Reshaping a Minibinder Against a HicB Family Protein

The surface that this binder covered on its target, a HicB family protein, had two parts. One was a patch of strands, with an exposed phenylalanine among polar neighbors. The other was helical, with glutamates scattered between aliphatic side chains and tyrosines. An 89-residue minibinder lay across both. Every structure and outcome here was computed, and none was checked by experiment.

The target sequence was: MRDTAAVIHRNGQGSPDYVIVLTFEFSQESNQWVGLCLELGTSTFGDTLEQTRLELQEAVELQLNEVERLGYIEDYLAENHVRAVPIDAVTTSGFAVAGDIR

The starting binder was: SERLRRRLFRVAQEIVRQVFRIVRRSEKRNKAKRKVKKYGFTELVDAEDEEEFEELLEEFVEEIREELDEEQREEVDEIIEEALEEVLR

Backbone model:
Amino acid sequence: MRDTAAVIHRNGQGSPDYVIVLTFEFSQESNQWVGLCLELGTSTFGDTLEQTRLELQEAVELQLNEVERLGYIEDYLAENHVRAVPIDAVTTSGFAVAGDIR
Amino acid sequence: SERLRRRLFRVAQEIVRQVFRIVRRSEKRNKAKRKVKKYGFTELVDAEDEEEFEELLEEFVEEIREELDEEQREEVDEIIEEALEEVLR
Repeated sequence: MRDTAAVIHRNGQGSPDYVIVLTFEFSQESNQWVGLCLELGTSTFGDTLEQTRLELQEAVELQLNEVERLGYIEDYLAENHVRAVPIDAVTTSGFAVAGDIR
Repeated sequence: SERLRRRLFRVAQEIVRQVFRIVRRSEKRNKAKRKVKKYGFTELVDAEDEEEFEELLEEFVEEIREELDEEQREEVDEIIEEALEEVLR
């Protein structure tokens, strides 16, 4: 099962905000769910789909926050072929947005 | 240097990714998952140089092994050994 996920990148002064668009894939294994972000390789697992989705979202946000702190978020997104869309050009209905990175 | 920190980050991410595949099969998988999140996602990925990386990795391994059986510990050891070879090159 595949879903689109979004992370809002909120820039400081002088730079526009944008939405980082990701693909989450979920599969059920025996008594657990496994979640994978296809672009970034991030994964987790949980007892329910909802728990697994929330934890996967949290994990990708932490990962992207670290890349931002290392100062190469734009190169990182390009290297992993991740789509980024200016926030004013995106209707956020239909996306799961749990937080932002800076 | 920035190149070293980026390399260490990539190796840490790969370690965490591979360890999750082992941890989800553990009888103590939920506790192991919380440790991977704390020692891996929060601490190991933030290492700034090789010395800090080795210290954080040792702590990560010590903590994770407590929640694993002998076979799973061997699988983790292989992951760590391969990752250290990559960092030390």

The binder's first helix ran from the target's helical region to its strands, while its second helix brought several charged side chains to the interface. Each candidate was made from the best design so far, which we will call the incumbent, and compared with it. Mutations always refer to the binder.

We began with F9L, and the predicted verdict was an equivalent binder. F9, on the first helix, rested against the target's helical residues E66, V67 and L70, and leucine reached the same ones. Elsewhere, binder R17 picked up a contact with target T42. This largely greasy patch apparently accepted an aliphatic side chain as readily as an aromatic ring. The starting design remained the incumbent.

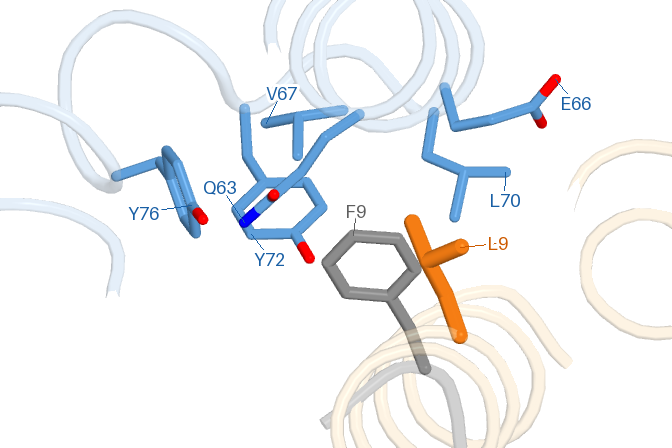
F9L beside target E66, V67 and L70, with the old side chain in gray, the new one in orange and the target's residues in blue. Dashes in these pictures mark polar contacts in a single prediction; the text counts only contacts that most of the models share.

The R17Y variant was predicted to engage the target less strongly than the incumbent did. Farther along the first helix, the arginine had touched only target G41, whereas tyrosine spread over L36, G41, T42 and S43. The contacts did not explain the loss. Perhaps a rigid ring sat less comfortably against the strand than a flexible chain, but in any case touching more of the target was no guarantee of improvement. The mutation was dropped.

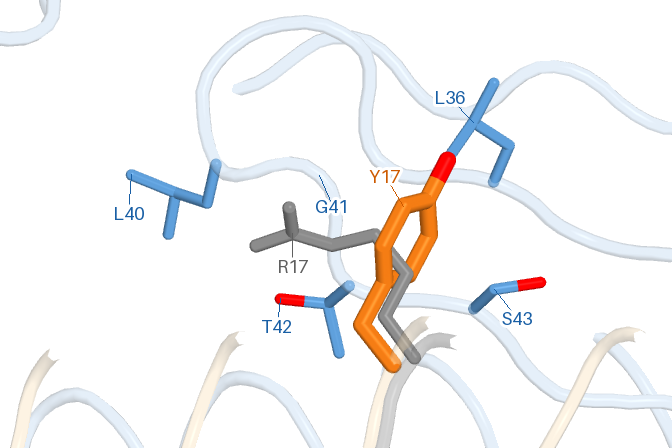
R17Y with target L36, G41, T42 and S43.

Carrying R6Q, the binder formed a modeled interaction that roughly matched the incumbent's. R6, near the start of the first helix, leaned on target Y72, and glutamine did the same. Since the arginine had no salt bridge to lose, its charge was probably contributing little there. We kept the incumbent.

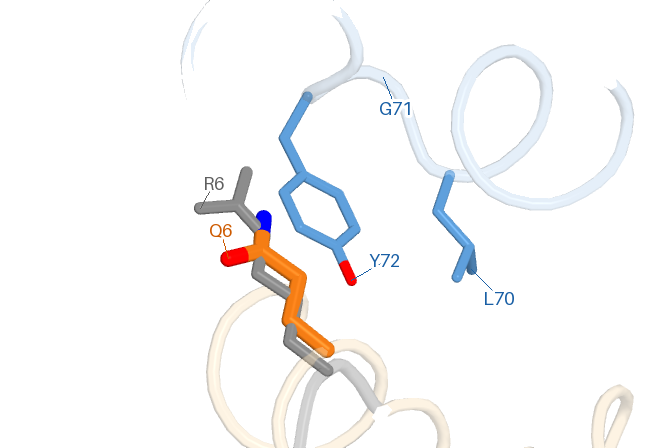
R6Q with target L70, G71 and Y72.

R24Y was predicted to reduce affinity sharply relative to the incumbent. R24, toward the far end of the first helix, had formed a salt bridge with target E29 and a backbone hydrogen bond with Q32, while lying against Q32, V34 and F45. With tyrosine, the binder could not be placed reliably on the target, so there were no new contacts to read. Arginine offers a long hydrocarbon stem with a positive tip, and the likely trouble was that tyrosine could not reproduce that combination. R24 stayed.

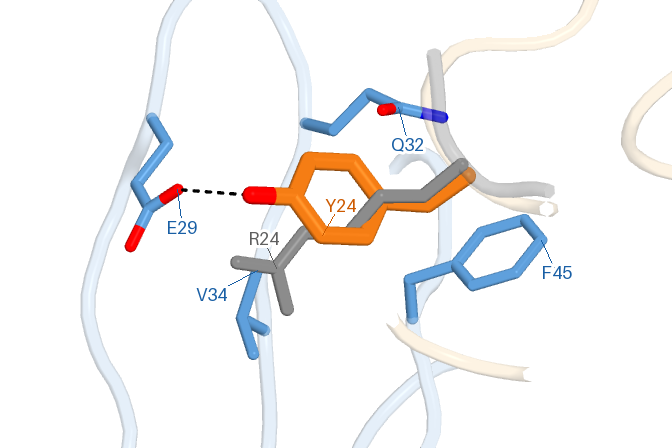
R24Y with target E29, Q32, V34 and F45.

The modeling suggested that K33Y greatly loosened binding compared with the incumbent. K33, on the second helix, had rested on target F45, donated a hydrogen bond to its backbone and formed a salt bridge with E55. The tyrosine variant had no dependable bound arrangement. A ring might seem a natural partner for phenylalanine, but this site probably needed a positive group able to serve both the backbone carbonyl and the glutamate. The mutation was discarded.

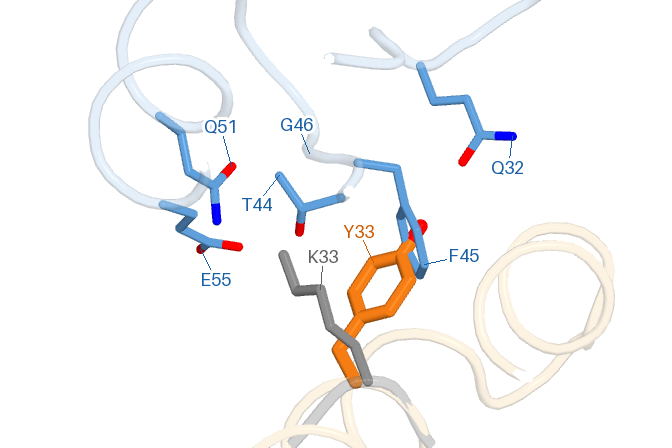
K33Y laid onto the earlier design's pose, with target F45, G46 and E55.

For K33R, the predicted verdict was an improved binder. Arginine preserved the lysine's contact with target F45, the backbone hydrogen bond and the salt bridge to E55, and it also settled more closely against E55. Nearby, binder R29 gained a hydrogen bond to target N31. The broader charged group may have spanned these partners a little more easily, although the basic chemistry was unchanged. This candidate became the incumbent.

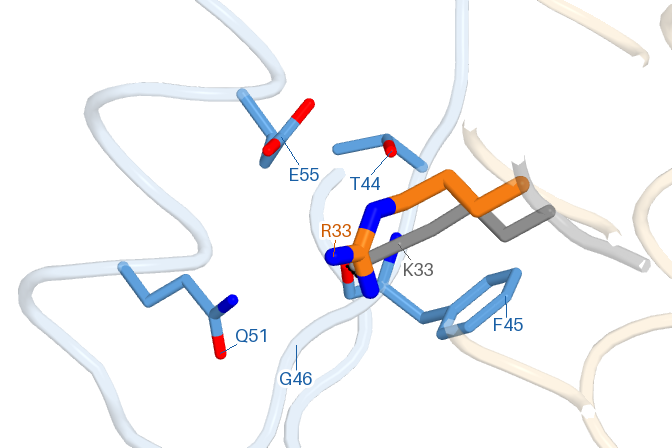
K33R with target T44, F45, G46 and E55.

The R24Q variant was expected to engage the target far less strongly than the new incumbent did. Glutamine can donate hydrogen bonds, but it is shorter than arginine and neutral, so it could not replace the salt bridge to target E29. No trustworthy complex emerged. Polarity alone seemed insufficient at this position, and the arginine was retained.

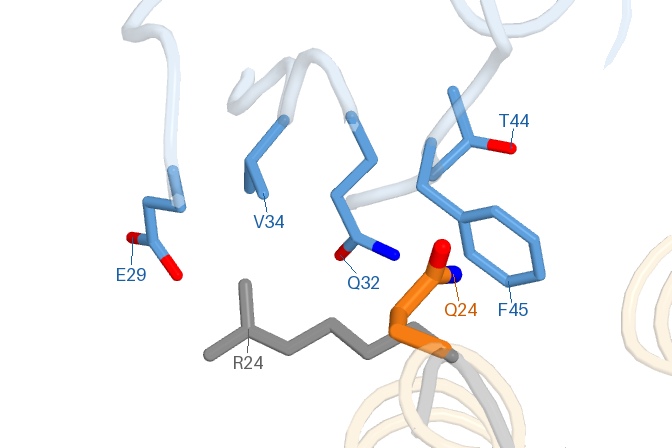
R24Q laid onto the earlier design's pose, with target E29, Q32, V34 and F45.

With F20M, the binder formed a predicted interaction stronger than the incumbent's. Position 20, on the first helix, faced the target's strand residues T44 and F45, and methionine touched both just as phenylalanine had. The partners therefore did not account for the gain. One possibility is that a flexible hydrophobic chain fitted the strand's surface better than a flat ring. F20M joined K33R in the incumbent.

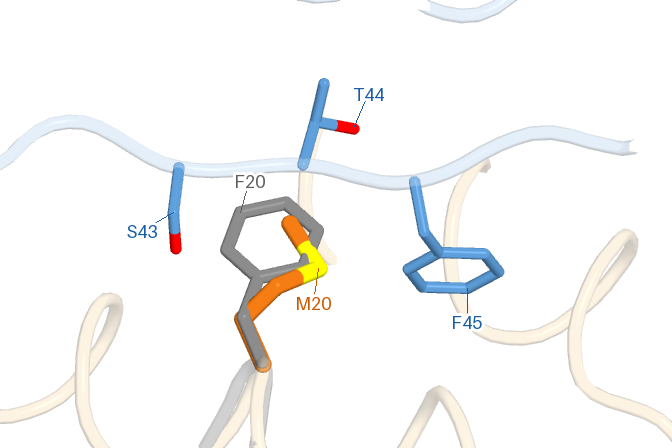
F20M with target S43, T44 and F45.

R24E, set against that incumbent, was predicted to cut affinity severely. It put a negative charge where arginine had paired with target E29, and shortened the chain that had lain across V34 and F45. The bound position again became uncertain. Repulsion from E29 could have contributed, but neutral replacements had also fared very badly, so losing the arginine was probably damaging enough. The incumbent stood.

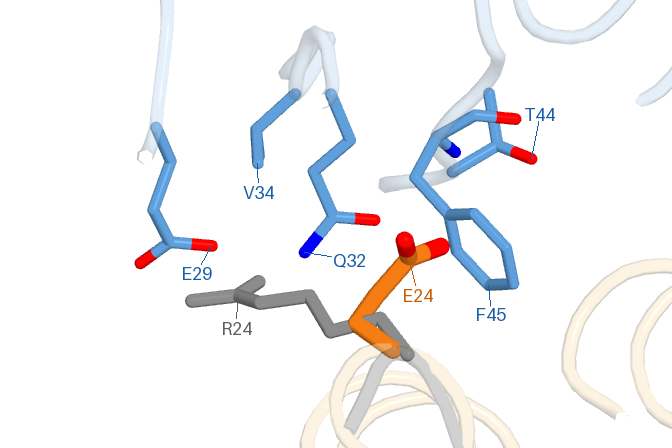
R24E laid onto the earlier design's pose, with target E29, Q32, V34 and F45.

The modeled complex suggested that Q13H+V45K loosened binding relative to the incumbent. On the first helix, Q13 had touched target Q63. Histidine kept that contact and added hydrogen bonds to Q63 and to the backbone of target L40. On the second helix, binder V45 had sat snugly against target E66, whereas lysine only grazed Q63, E66 and R69, forming no salt bridge. The lost packing may have outweighed the new hydrogen bonds, but because the mutations came together, neither could be blamed alone. Both were left behind.

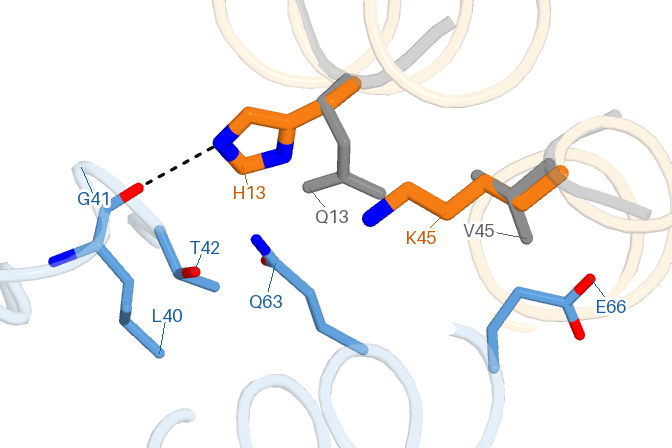
Q13H+V45K with target L40, Q63 and E66.

On R24W, the predicted verdict was a greatly impaired binder. Tryptophan offered a large surface that might have covered target V34 and F45, but no positive charge for E29, and the prediction gave no credible placement. Aromatic, neutral polar and acidic replacements had now all cost heavily, which suggested that arginine's reach and charge helped locate the binder on the strands. R24 was kept.

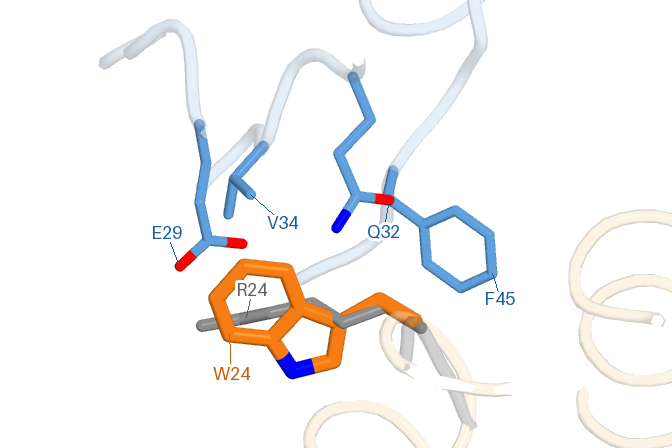
R24W laid onto the earlier design's pose, with target E29, Q32, V34 and F45.

The R6Y+F9L variant was predicted to engage the target more strongly than the incumbent did. Where R6 had touched only target Y72, tyrosine nestled against both Y72 and Y76 and formed a hydrogen bond with E79. L9 kept the phenylalanine's partners, E66, V67 and L70. The neighbors shifted as well: binder R10 and Q13 came to rest on target Y76, and Q13 formed a hydrogen bond with it. In exchange, Q13 lost its packing against target Q63, and R24 its packing against Q32.

F9L alone had made little difference earlier, which pointed toward the tyrosine, with a ring suited to aromatic neighbors and a hydroxyl suited to glutamate. The leucine might still have helped in this new setting. Both mutations were carried forward.

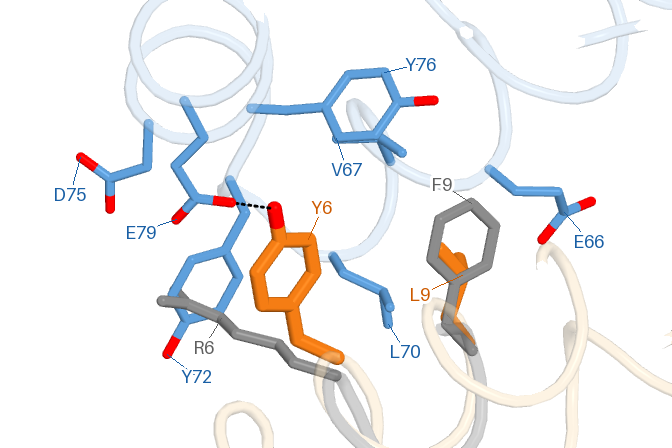
R6Y+F9L with target E66, V67, L70, Y72, Y76 and E79.

Bearing F41E, the binder made a computed interaction about equal to the incumbent's. F41, on the second helix, had covered target T42, A59 and Q63, while glutamate only brushed A59 and L62. Elsewhere, binder Y6 gained contact with target V67, Q13 shifted its packing from Y76 to Q63, and K37 eased away from E58. Either the phenylalanine contributed less than its size suggested or the rearrangements compensated. The incumbent kept F41.

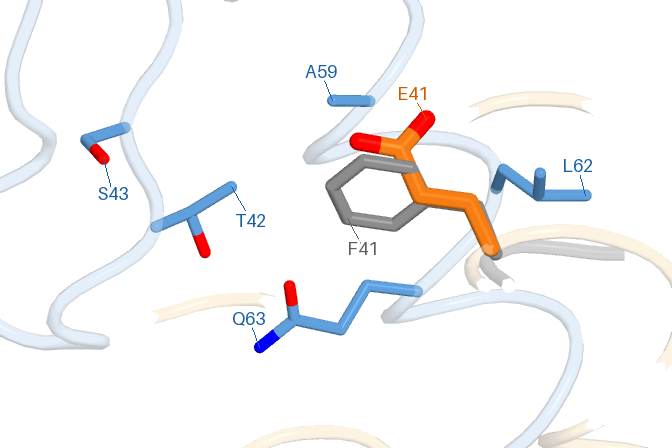
F41E with target T42, A59, L62 and Q63.

Y6A was predicted to lower affinity drastically compared with the incumbent. Alanine still touched target Y72, but the contact with Y76 and the hydrogen bond to E79 disappeared. Binder R10 also lost Y76, and F41 lost target Q63, although Q13 regained it. Since L9 was still present, this candidate isolated the tyrosine and supported its importance, both directly and perhaps in positioning its neighbors. Y6 stayed.

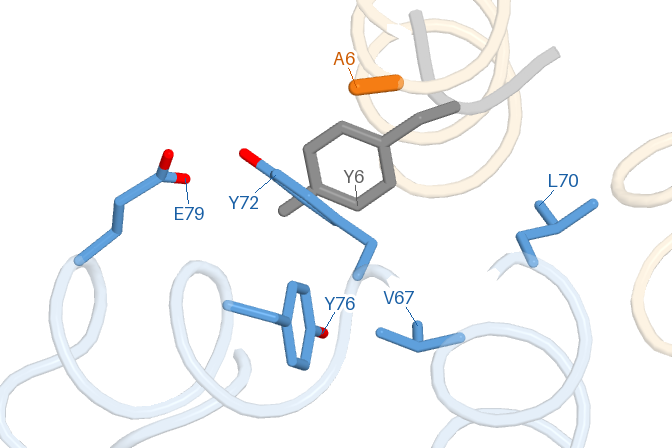
Y6A with target Y72, Y76 and E79.

The modeled complex indicated that E2L+R17E left binding about where the incumbent had it. At the tip of the first helix, position 2 merely skimmed target L70 and Y72, whether it held glutamate or leucine. Position 17 touched target G41 before and after its charge was reversed, while binder M20 lost contact with target T44. Both mutated sites looked peripheral, although opposing effects could have canceled. Neither mutation was adopted.

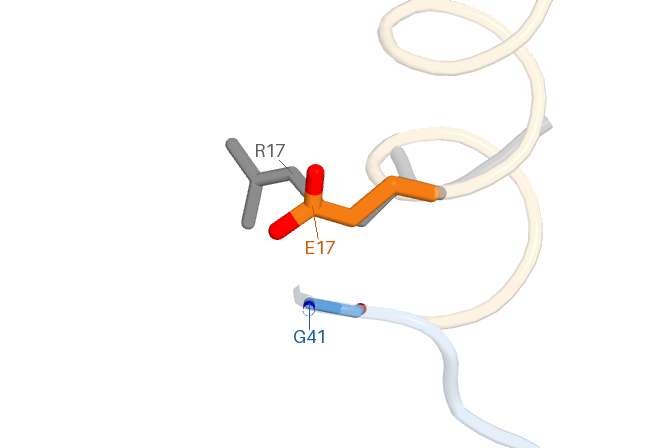
R17E with target G41.

For Y6K, the predicted verdict was an impaired binder. Lysine retained contact with target Y72, but it neither reached Y76 nor replaced the hydrogen bond to E79 with a salt bridge. Binder R5, L9 and R10 lost contacts with target L70, E66 and Y76, respectively, while F41 gained one with L62. The setback was less severe than with alanine, perhaps because a longer chain filled some of the space. Still, like arginine and glutamine earlier, lysine had only Y72 as a partner. The tyrosine was retained.

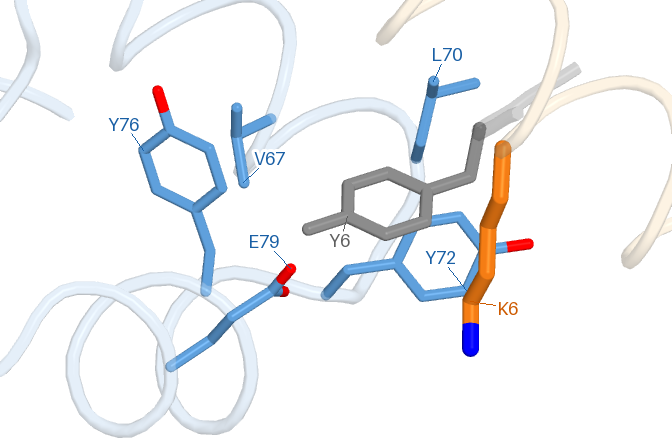
Y6K with target L70, Y72, Y76 and E79.

The R33K variant was expected to engage the target about as strongly as the incumbent did. Restoring lysine preserved the contact and backbone hydrogen bond with target F45 and the salt bridge to E55, giving up only the closer packing against E55. Binder K37 lost its contact and salt bridge with target E58, while an unfavorable approach between binder D46 and target E66 also vanished. Arginine's earlier advantage thus seemed to depend on the surrounding design, with either positive residue serving here. The incumbent kept R33.

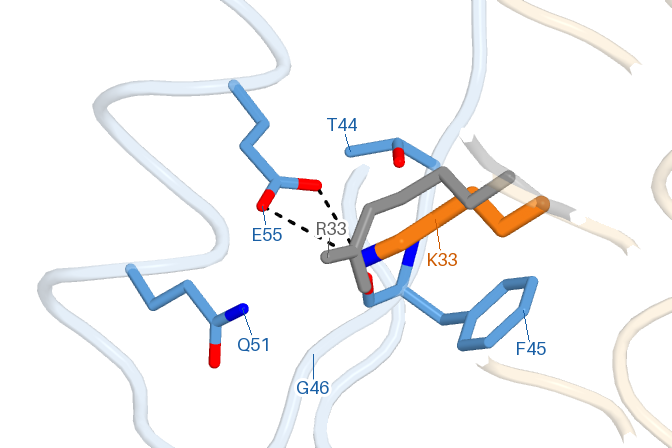
R33K with target T44, F45, G46 and E55.

That incumbent, carrying R6Y+F9L+F20M+K33R, was the best design overall. It was predicted to bind far better than the starting design, with a confidently modeled interface.

Its sequence was: SERLRYRLLRVAQEIVRQVMRIVRRSEKRNKARRKVKKYGFTELVDAEDEEEFEELLEEFVEEIREELDEEQREEVDEIIEEALEEVLR

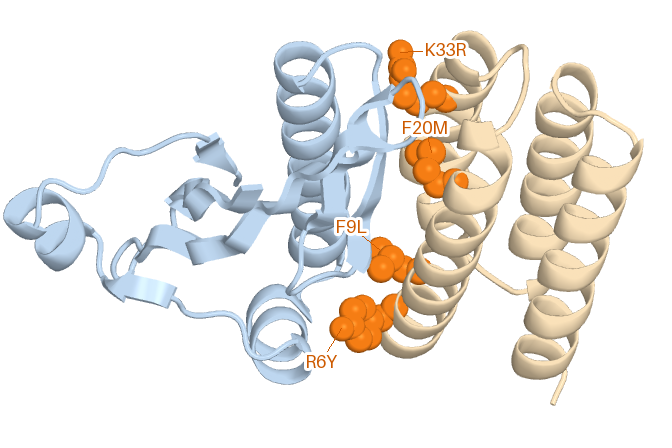
The whole final complex, with the target in pale blue, the binder in pale orange and the side chains that differ from the start as orange spheres.

So what did this target want from a binder? Around its F45, the predictions favored long, positively charged side chains: arginine at binder position 24, reaching target E29 and Q32, and arginine or lysine at 33, linking the F45 backbone with E55. Between them, they preferred methionine to phenylalanine at binder position 20. On the helical side, they favored tyrosine at position 6, against target Y72, Y76 and E79, with a hydrophobic residue at 9, where leucine and phenylalanine had performed alike. Binder positions 2 and 41 appeared more forgiving.

The predictions argued against replacing binder R24, putting tyrosine at 17 or 33, trading Y6 for alanine or lysine, and combining Q13H with V45K. Above all, they favored side chains that could rest on the target while also delivering a polar group to a suitable partner, and added bulk was no substitute for that fit.